Client: A phenylalanine on one of the target's helices sits in the middle of this site. The target is arsenate reductase from Lactococcus, with this sequence: MIKLYYRKHSKASKDAIEWFKQQNLDINIQNINSISEGDIFQSLYLSDIDVPYILRRGLAFFFLYAEEKKAKELRFSESLAYLEKKPYLLRDPIIISSDSSLIGYNEAKLKKLLKV

The starting design is a 68-residue minibinder: SSNETAEMLRAAGEEFKDKIRRGKVTKDEILDNIDLLKALYEDNPDNPELQQAAAEIRGEVIALLLQQ

Folding the sequences together gives this model.
């Protein structure tokens, strides 16, 4: 079962949901504010990225500087708990399958995730 | 630190409001940041300087959105 964590008002999240709808795939769609520590770990592990790469960028970065600095300074296990408590720090969408994960919307990478 | 938080957040708030006035952000981006500022307020009870800045900026951003 593929999970998709979306953020309200996000074009990337809306585009990803629409892309999966066009694939006629039944996926689990959840608000990113409900993401578990375990799924944060899985997203990092399966995408082979470090914590800084899952944090929001752009305009949101201006508001989140201190919070993101703290997330980067924590030990890994502490960072997972911190991000579970503060999911507004996370990039969206977060997409998790049994063997891969994608952070953000990218059609080419989504095709690879589904092997299409 | 507290001076790192309130001053930086207020400077970021001024820049974001300027982007709204200049039409550099979409309505969805404005709404997303209104939600973000609420989350910053709610999730930082031990940092009243951050809370005050977040609440003030959020109110100002809402006012700008309503003018559009």
């Amino acid at each position: 079962m593929i999970k998709l964590y979306y953020r309200k008002h996000s074009k990337a999240s809306k585009d990803a949901i629409e892309w999966f709808k066009q694939q006629n795939l039944d996926i689990n769609i959840q608000n990113i504010n409900s993401i578990s520590e375990g799924d944060i770990f899985q997203s990092l592990y399966l995408s082979d990225i470090d914590v800084p790469y899952i944090l929001r960028r752009g305009l949101a970065f201006f508001f989140l500087y201190a919070e993101e600095k703290k997330a980067k300074e924590l030990r890994f296990s502490e960072s997972l708990a911190y991000l579970e408590k503060k999911p507004y720090l996370l990039r969206d969408p977060i997409i998790i399958s049994s063997d891969s994960s994608l952070i953000g919307y990218n059609e080419a990478k989504l095709k690879k995730l589904l092997k299409v | 630190s507290s001076n790192e938080t309130a001053e930086m957040l207020r400077a970021a708030g001024e820049e974001f409001k300027d982007k709204i006035r200049r039409g550099k952000v979409t309505k969805d981006e404005i709404l997303d940041n209104i939600d973000l500022l609420k989350a910053l307020y709610e999730d930082n009870p031990d940092n009243p300087e951050l809370q005050q800045a977040a609440a003030e900026i959020r109110g100002e951003v809402i006012a700008l959105l309503l003018q559009q």

How do they meet?

Consultant: The structures and binding outcomes here all come from computer models, so none is a measurement. That phenylalanine is the target's Phe63, in a hydrophobic patch with Leu59, Phe62, Leu64 and Tyr65. The binder's first two helices cover the patch, and the second also reaches the target's His9, Lys14, Arg56 and Tyr88. Each candidate carries mutations in the template, meaning the best binder so far.

Client: Would you expect L9I with F16R to loosen the binder's hold?

Consultant: No, the predicted hold tightens, and this becomes the template. In the first helix, Ile9 only grazes the target's Phe63, where leucine packed against it. Arg16 keeps the old contact with the target's Leu59 but gives up Phe63. Reduced packing does not explain the gain, and neither mutation can be credited alone.

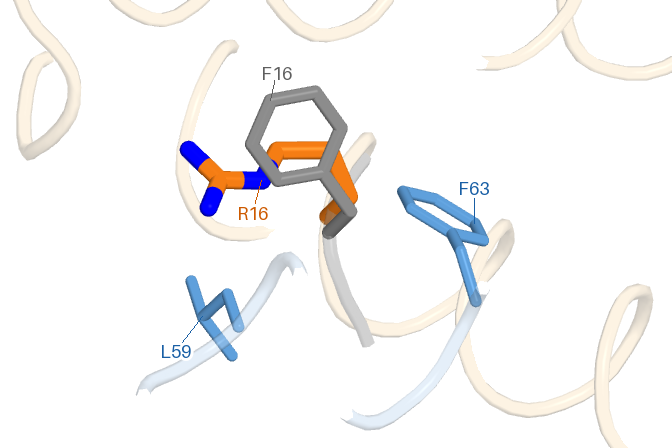
F16R beside the target's Leu59 and Phe63, with the old side chain gray, the new one orange and target residues blue. In every panel, a dashed line is a polar contact in that particular model; some don't hold up in repeat predictions, and the text doesn't count them.

Client: Do M8S and R16L leave binding unchanged?

Consultant: Yes, predicted binding is about the same, so the template stays. Met8 lay against the target's Tyr65, whereas Ser8 hydrogen-bonds to the backbone of its Phe62. Leu16 touches both Leu59 and Phe63. Elsewhere, the binder's Asp43 loses its hydrogen bond to the target's Lys86 and nears the like-charged Glu67. Gains and losses may cancel.

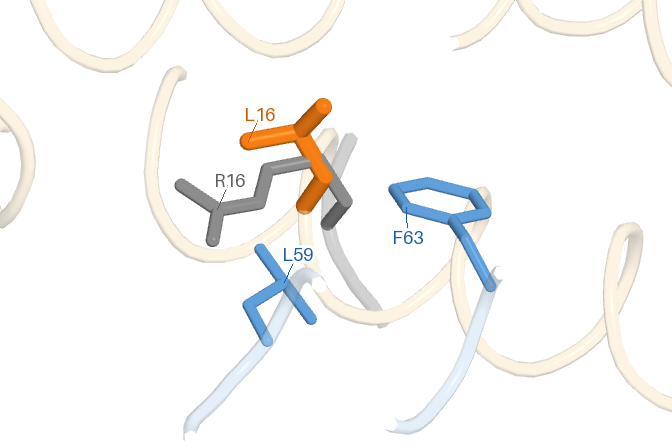
R16L with the target's Leu59 and Phe63.

Client: How would you classify L31Q with D43N: enhancing, neutral or detrimental?

Consultant: Strongly detrimental to predicted affinity. Both sit in the second helix. Gln31 still meets the target's His9, though with a more polar side chain. Asn43 stays against the target's Tyr88 but lacks aspartate's hydrogen bond to the Lys86 backbone. Either change could be responsible.

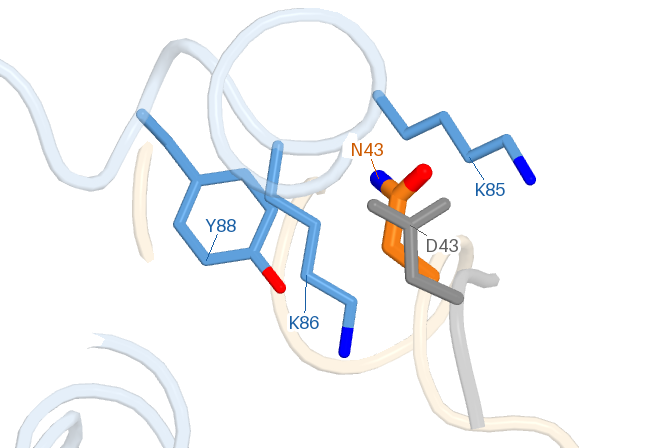
D43N with the target's Lys85, Lys86 and Tyr88.

Client: Do D32E and L40F reduce how well the binder holds on?

Consultant: Yes, the modelled hold is reduced. Glu32 preserves the salt bridge to the target's Arg56 and adds contact with Arg7. Phe40 keeps the target's Phe63 and Leu64 but trades Tyr88 for Glu67, perhaps a poorer neighbor for a hydrophobic ring. The binder's Asp28 also stops packing against His9.

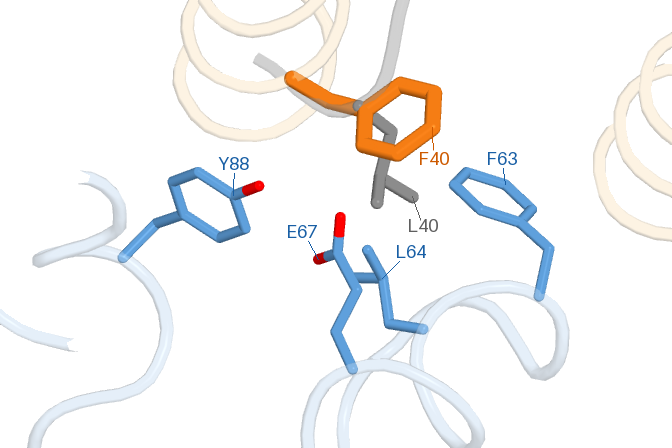
L40F among the target's Phe63, Leu64, Glu67 and Tyr88.

Client: Would you expect K19Y with D28R to loosen the hold?

Consultant: Yes, greatly, in the prediction, and the binder docks differently. Asp28 rested against the target's His9 and formed a salt bridge with Lys14, while Arg28 finds no steady partner. A positive charge facing lysine is a plausible cause. Position 19, formerly brushing Leu59, now packs against the target's Tyr88 and hydrogen-bonds to the target's Asn33.

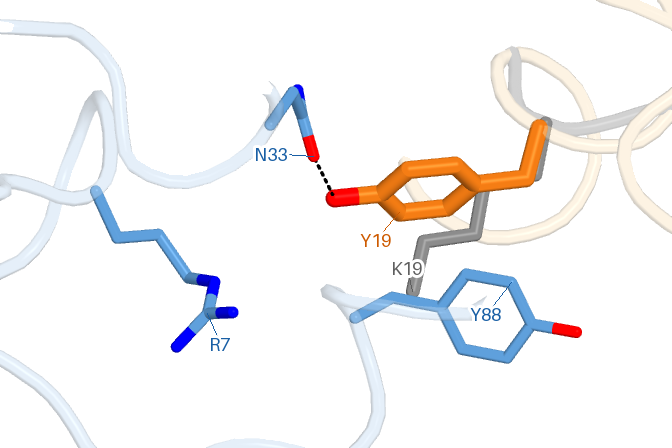
K19Y with the target's Arg7, Asn33 and Tyr88, the old binder laid onto the new pose.

Client: Do T5V and L31G leave binding unchanged?

Consultant: No, predicted binding falls sharply, and the model cannot place the binder reliably. Thr5 had touched the target's Ala66, and Leu31 its His9. Valine is close to threonine in size, whereas glycine removes a side chain and tends to destabilize helices, so I suspect L31G more.

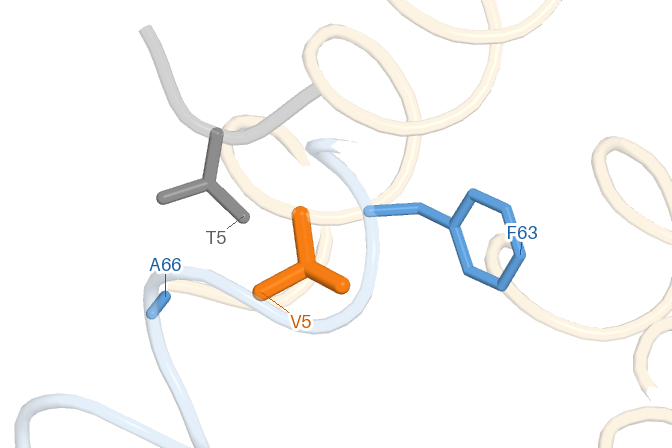
T5V with the target's Phe63 and Ala66.

Client: Is K19R with L31I enhancing, neutral or detrimental?

Consultant: Heavily detrimental in the model, with no trustworthy docking. Both mutations look conservative, and Lys19 hardly reached the target's Leu59. Isoleucine branches closer to the backbone than leucine, however, which may spoil the fit against the target's His9.

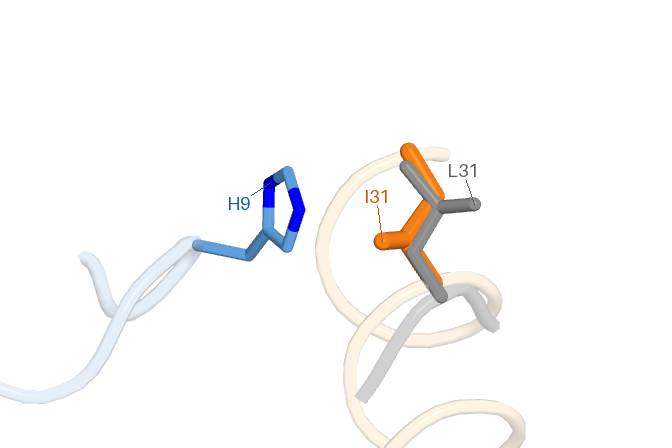
L31I beside the target's His9.

Client: Do D35S and L36I weaken the binder's grip?

Consultant: Yes, the predicted grip is far weaker, and the binder's placement becomes uncertain. Asp35 only skimmed the target's His9, but Leu36 nestled among its Phe63, Leu64 and Tyr88. Such a central position may need leucine's particular shape as well as its hydrophobicity.

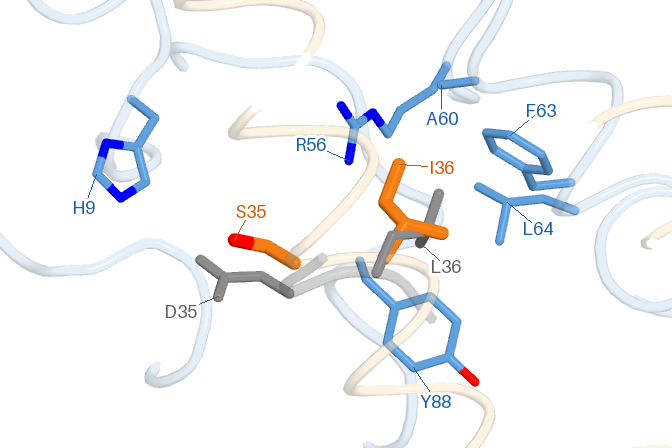
L36I and D35S with the target's His9, Arg56, Ala60, Phe63, Leu64 and Tyr88.

Client: Would you expect K19E with V25A to loosen the hold?

Consultant: No, it is predicted to tighten, and both mutations join L9I and F16R in the template. Glu19 brushes the target's Leu59 just as lysine did, and loop position 25 has no steady target contact before or after. The binder's Glu15 now packs against Leu59. Added negative charge might suit this lysine- and arginine-rich site, but no new salt bridge supports that idea.

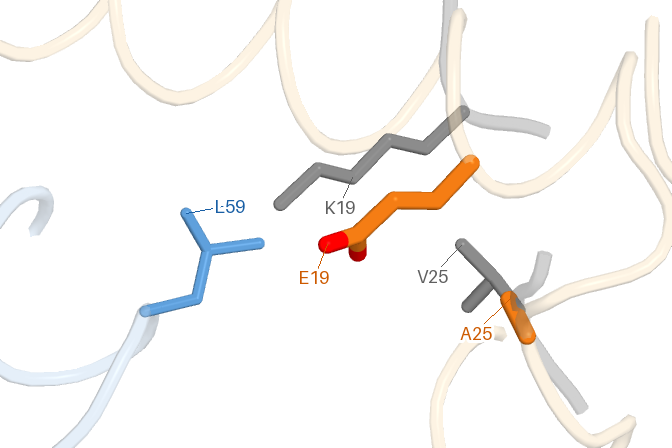
K19E and V25A with the target's Leu59.

Client: Do G13F and D28G leave binding unchanged?

Consultant: No, computed binding drops steeply, leaving no dependable pose. Gly13 lay just within reach of the target's Phe63, where a bulky ring may not fit. Gly28 has no side chain to meet the target's His9 or pair with Lys14. Either could be enough.

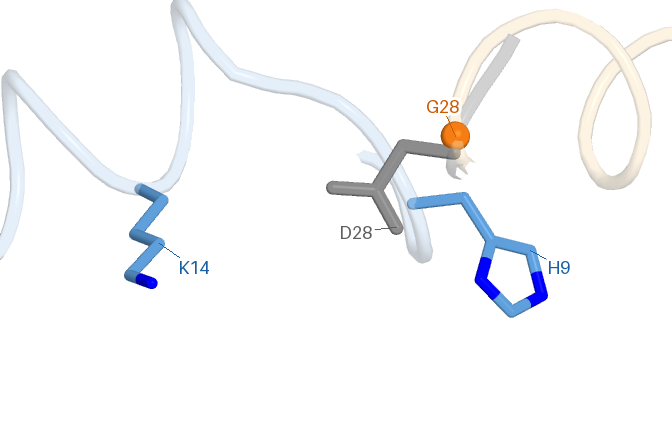
D28G with the target's His9 and Lys14.

Client: How do you classify E15H with I57R?

Consultant: As very detrimental to predicted affinity. His15 touches the target's Leu59, as glutamate did. Ile57, in the third helix, made slight contact with the target's Phe63, which Arg57 loses. That small loss hardly explains the result, though a charge here might disturb the packing of the binder's own helices.

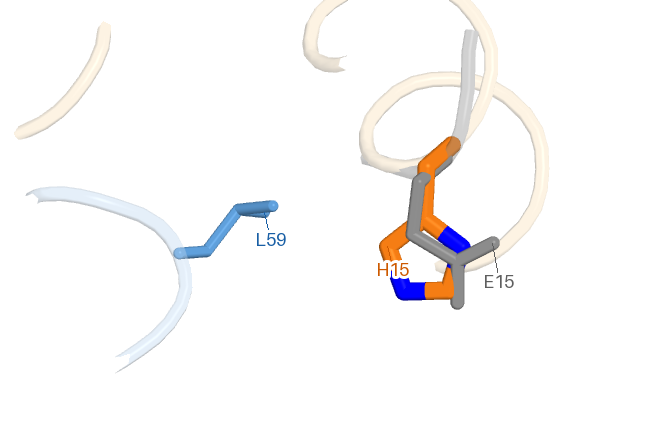
E15H beside the target's Leu59.

Client: Do M8S and L36A reduce the hold?

Consultant: Yes, the predicted hold is much reduced, and no convincing complex emerges. Met8 had covered the target's Tyr65, and Leu36 its Ala60, Phe63, Leu64 and Tyr88. Since M8S was tolerated alongside R16L, the likelier cause is the hollow that alanine would leave at the center.

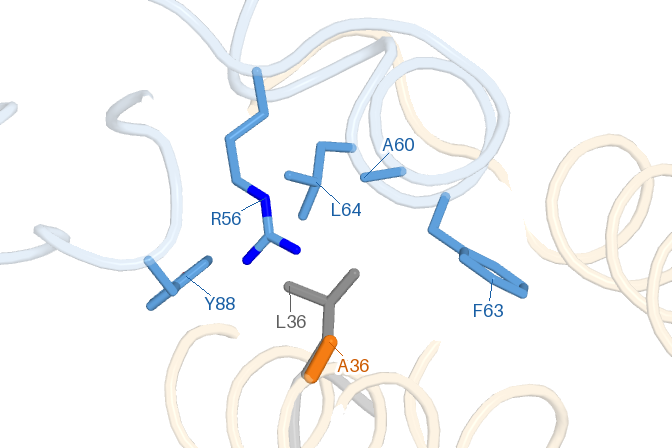
L36A with the target's Arg56, Ala60, Phe63, Leu64 and Tyr88, the variant laid onto the earlier design's pose.

Client: Would you expect E19N with L40F to loosen the hold?

Consultant: Yes, the modelled hold is far looser. Asn19 loses the faint contact with the target's Leu59. Phe40 leaves the target's Phe63 and Leu64 and touches only Glu67. The binder's Glu15, Asn33 and Leu36 also lose contacts with Leu59, Phe63 and Ala60, respectively. Both candidates with Phe40 fare worse, suggesting the ring is too bulky here.

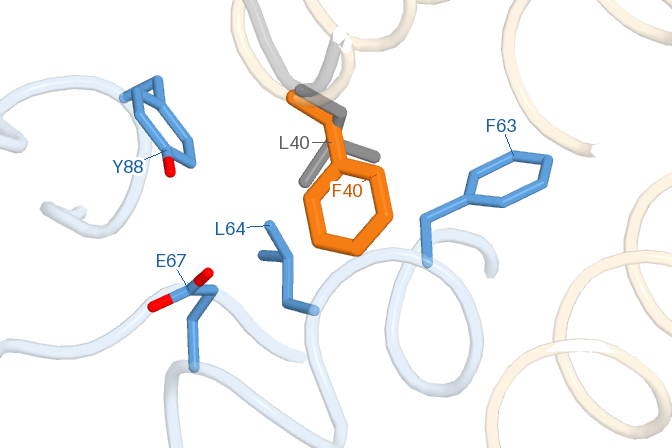
L40F with the target's Phe63, Leu64, Glu67 and Tyr88.

Client: Do M8S and R22K leave binding unchanged?

Consultant: No, predicted binding goes down. Ser8 again exchanges packing against the target's Tyr65 for a hydrogen bond to the Phe62 backbone. Neither residue at position 22 touches the target steadily. The hydrogen bond may not repay the lost packing, which R16L could have offset earlier.

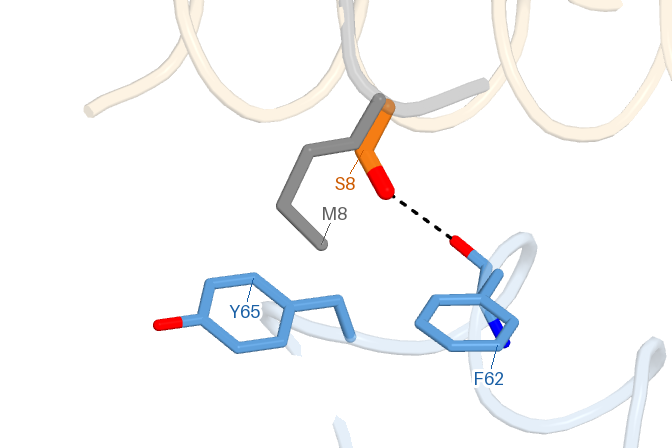
M8S with the target's Phe62 and Tyr65.

Client: Is D32E with L37I enhancing, neutral or detrimental?

Consultant: Severely detrimental, by the prediction. Glu32 keeps the salt bridge to the target's Arg56 and touches Arg7, but its longer side chain also approaches the target's Asp92, which could repel it. Ile37 retains leucine's contact with Phe63, while the binder's Asn44 loses its hydrogen bond to Glu67. The blame cannot be divided.

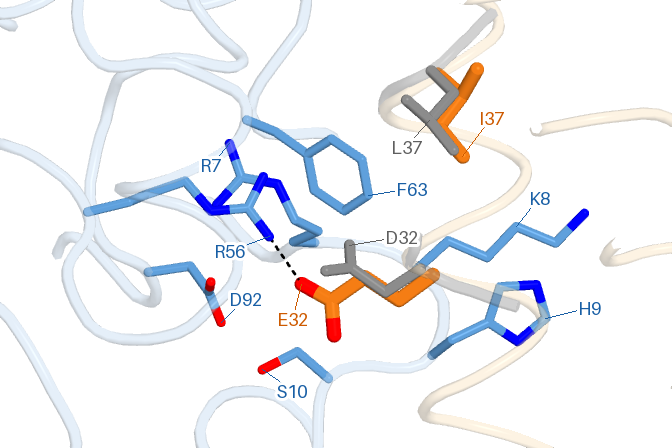
D32E and L37I with target residues including Arg7, Arg56, Phe63 and Asp92.

Client: Do R16Y and L31T weaken the hold?

Consultant: Yes, the expected hold is far weaker. Tyr16 adds the target's Phe63 to its Leu59 contact, and Thr31 still touches His9. However, the binder's Ile9, Glu15 and Asp28 lose their packing against Phe63, Leu59 and His9, respectively. Every candidate replacing Leu31 does much worse, which points to that position, although each carries a second mutation.

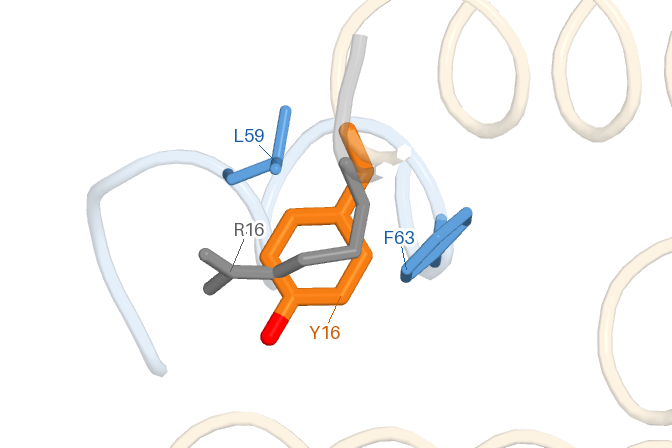
R16Y with the target's Leu59 and Phe63.

Client: Would you expect M8Y with E15K to loosen the hold?

Consultant: No, the prediction is a tighter hold, and this becomes the template. Tyr8 keeps methionine's contact with the target's Tyr65 and adds Phe62, plausibly because a broad ring suits that aromatic pair. Lys15 still lies against the target's Leu59, and the binder's Leu40 regains contact with Tyr88. The credit belongs to the mutations jointly.

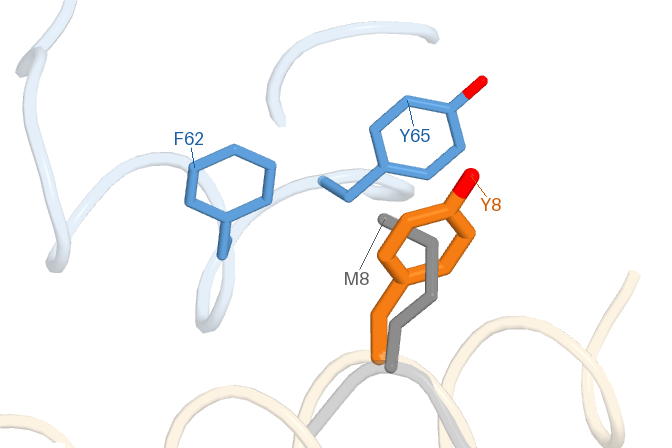
M8Y with the target's Phe62 and Tyr65.

Client: Which design is best overall?

Consultant: That last one, carrying M8Y, L9I, E15K, F16R, K19E and V25A. Its interface is modelled confidently, and it is predicted to bind far better than the starting design. Its sequence is: SSNETAEYIRAAGEKRKDEIRRGKATKDEILDNIDLLKALYEDNPDNPELQQAAAEIRGEVIALLLQQ

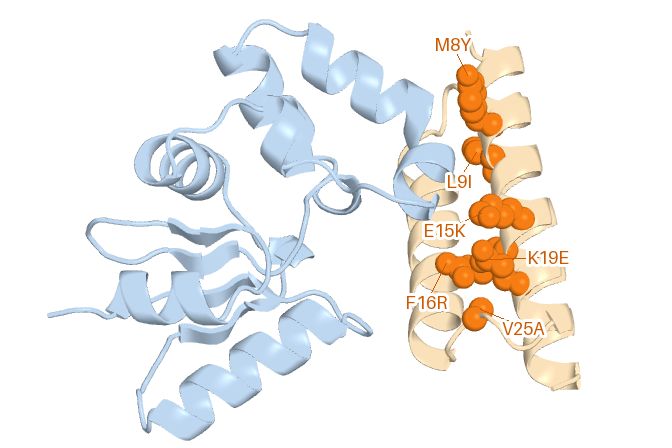
The final complex, with the target pale blue, the binder pale orange and side chains that differ from the start as orange spheres.

Client: What does this target want from a binder?

Consultant: The predictions favor close hydrophobic packing around the target's Phe63, supplied by the binder's Ile9, Ala12, Leu36, Leu37 and Leu40, with Leu36 and Leu40 also covering Leu64 and Tyr88. They favor an aromatic side chain at binder position 8 against the target's Phe62 and Tyr65, and leucine at 31 against His9. Long, charged side chains at 15 and 16 can lie along the target's Leu59.

Around that core, they favor the binder's Asp28 paired with the target's Lys14, Asp32 with Arg56, Asp43 with the Lys86 backbone, and Asn44 with Glu67.

They argue against shrinking or reshaping the leucines of the second helix, putting large rings at 13 or 40, removing the acid at 28, lengthening it at 32, or placing a charge at 57. Because the mutations come in pairs, each of these preferences is an inference, best supported where several candidates agree, as at Leu31.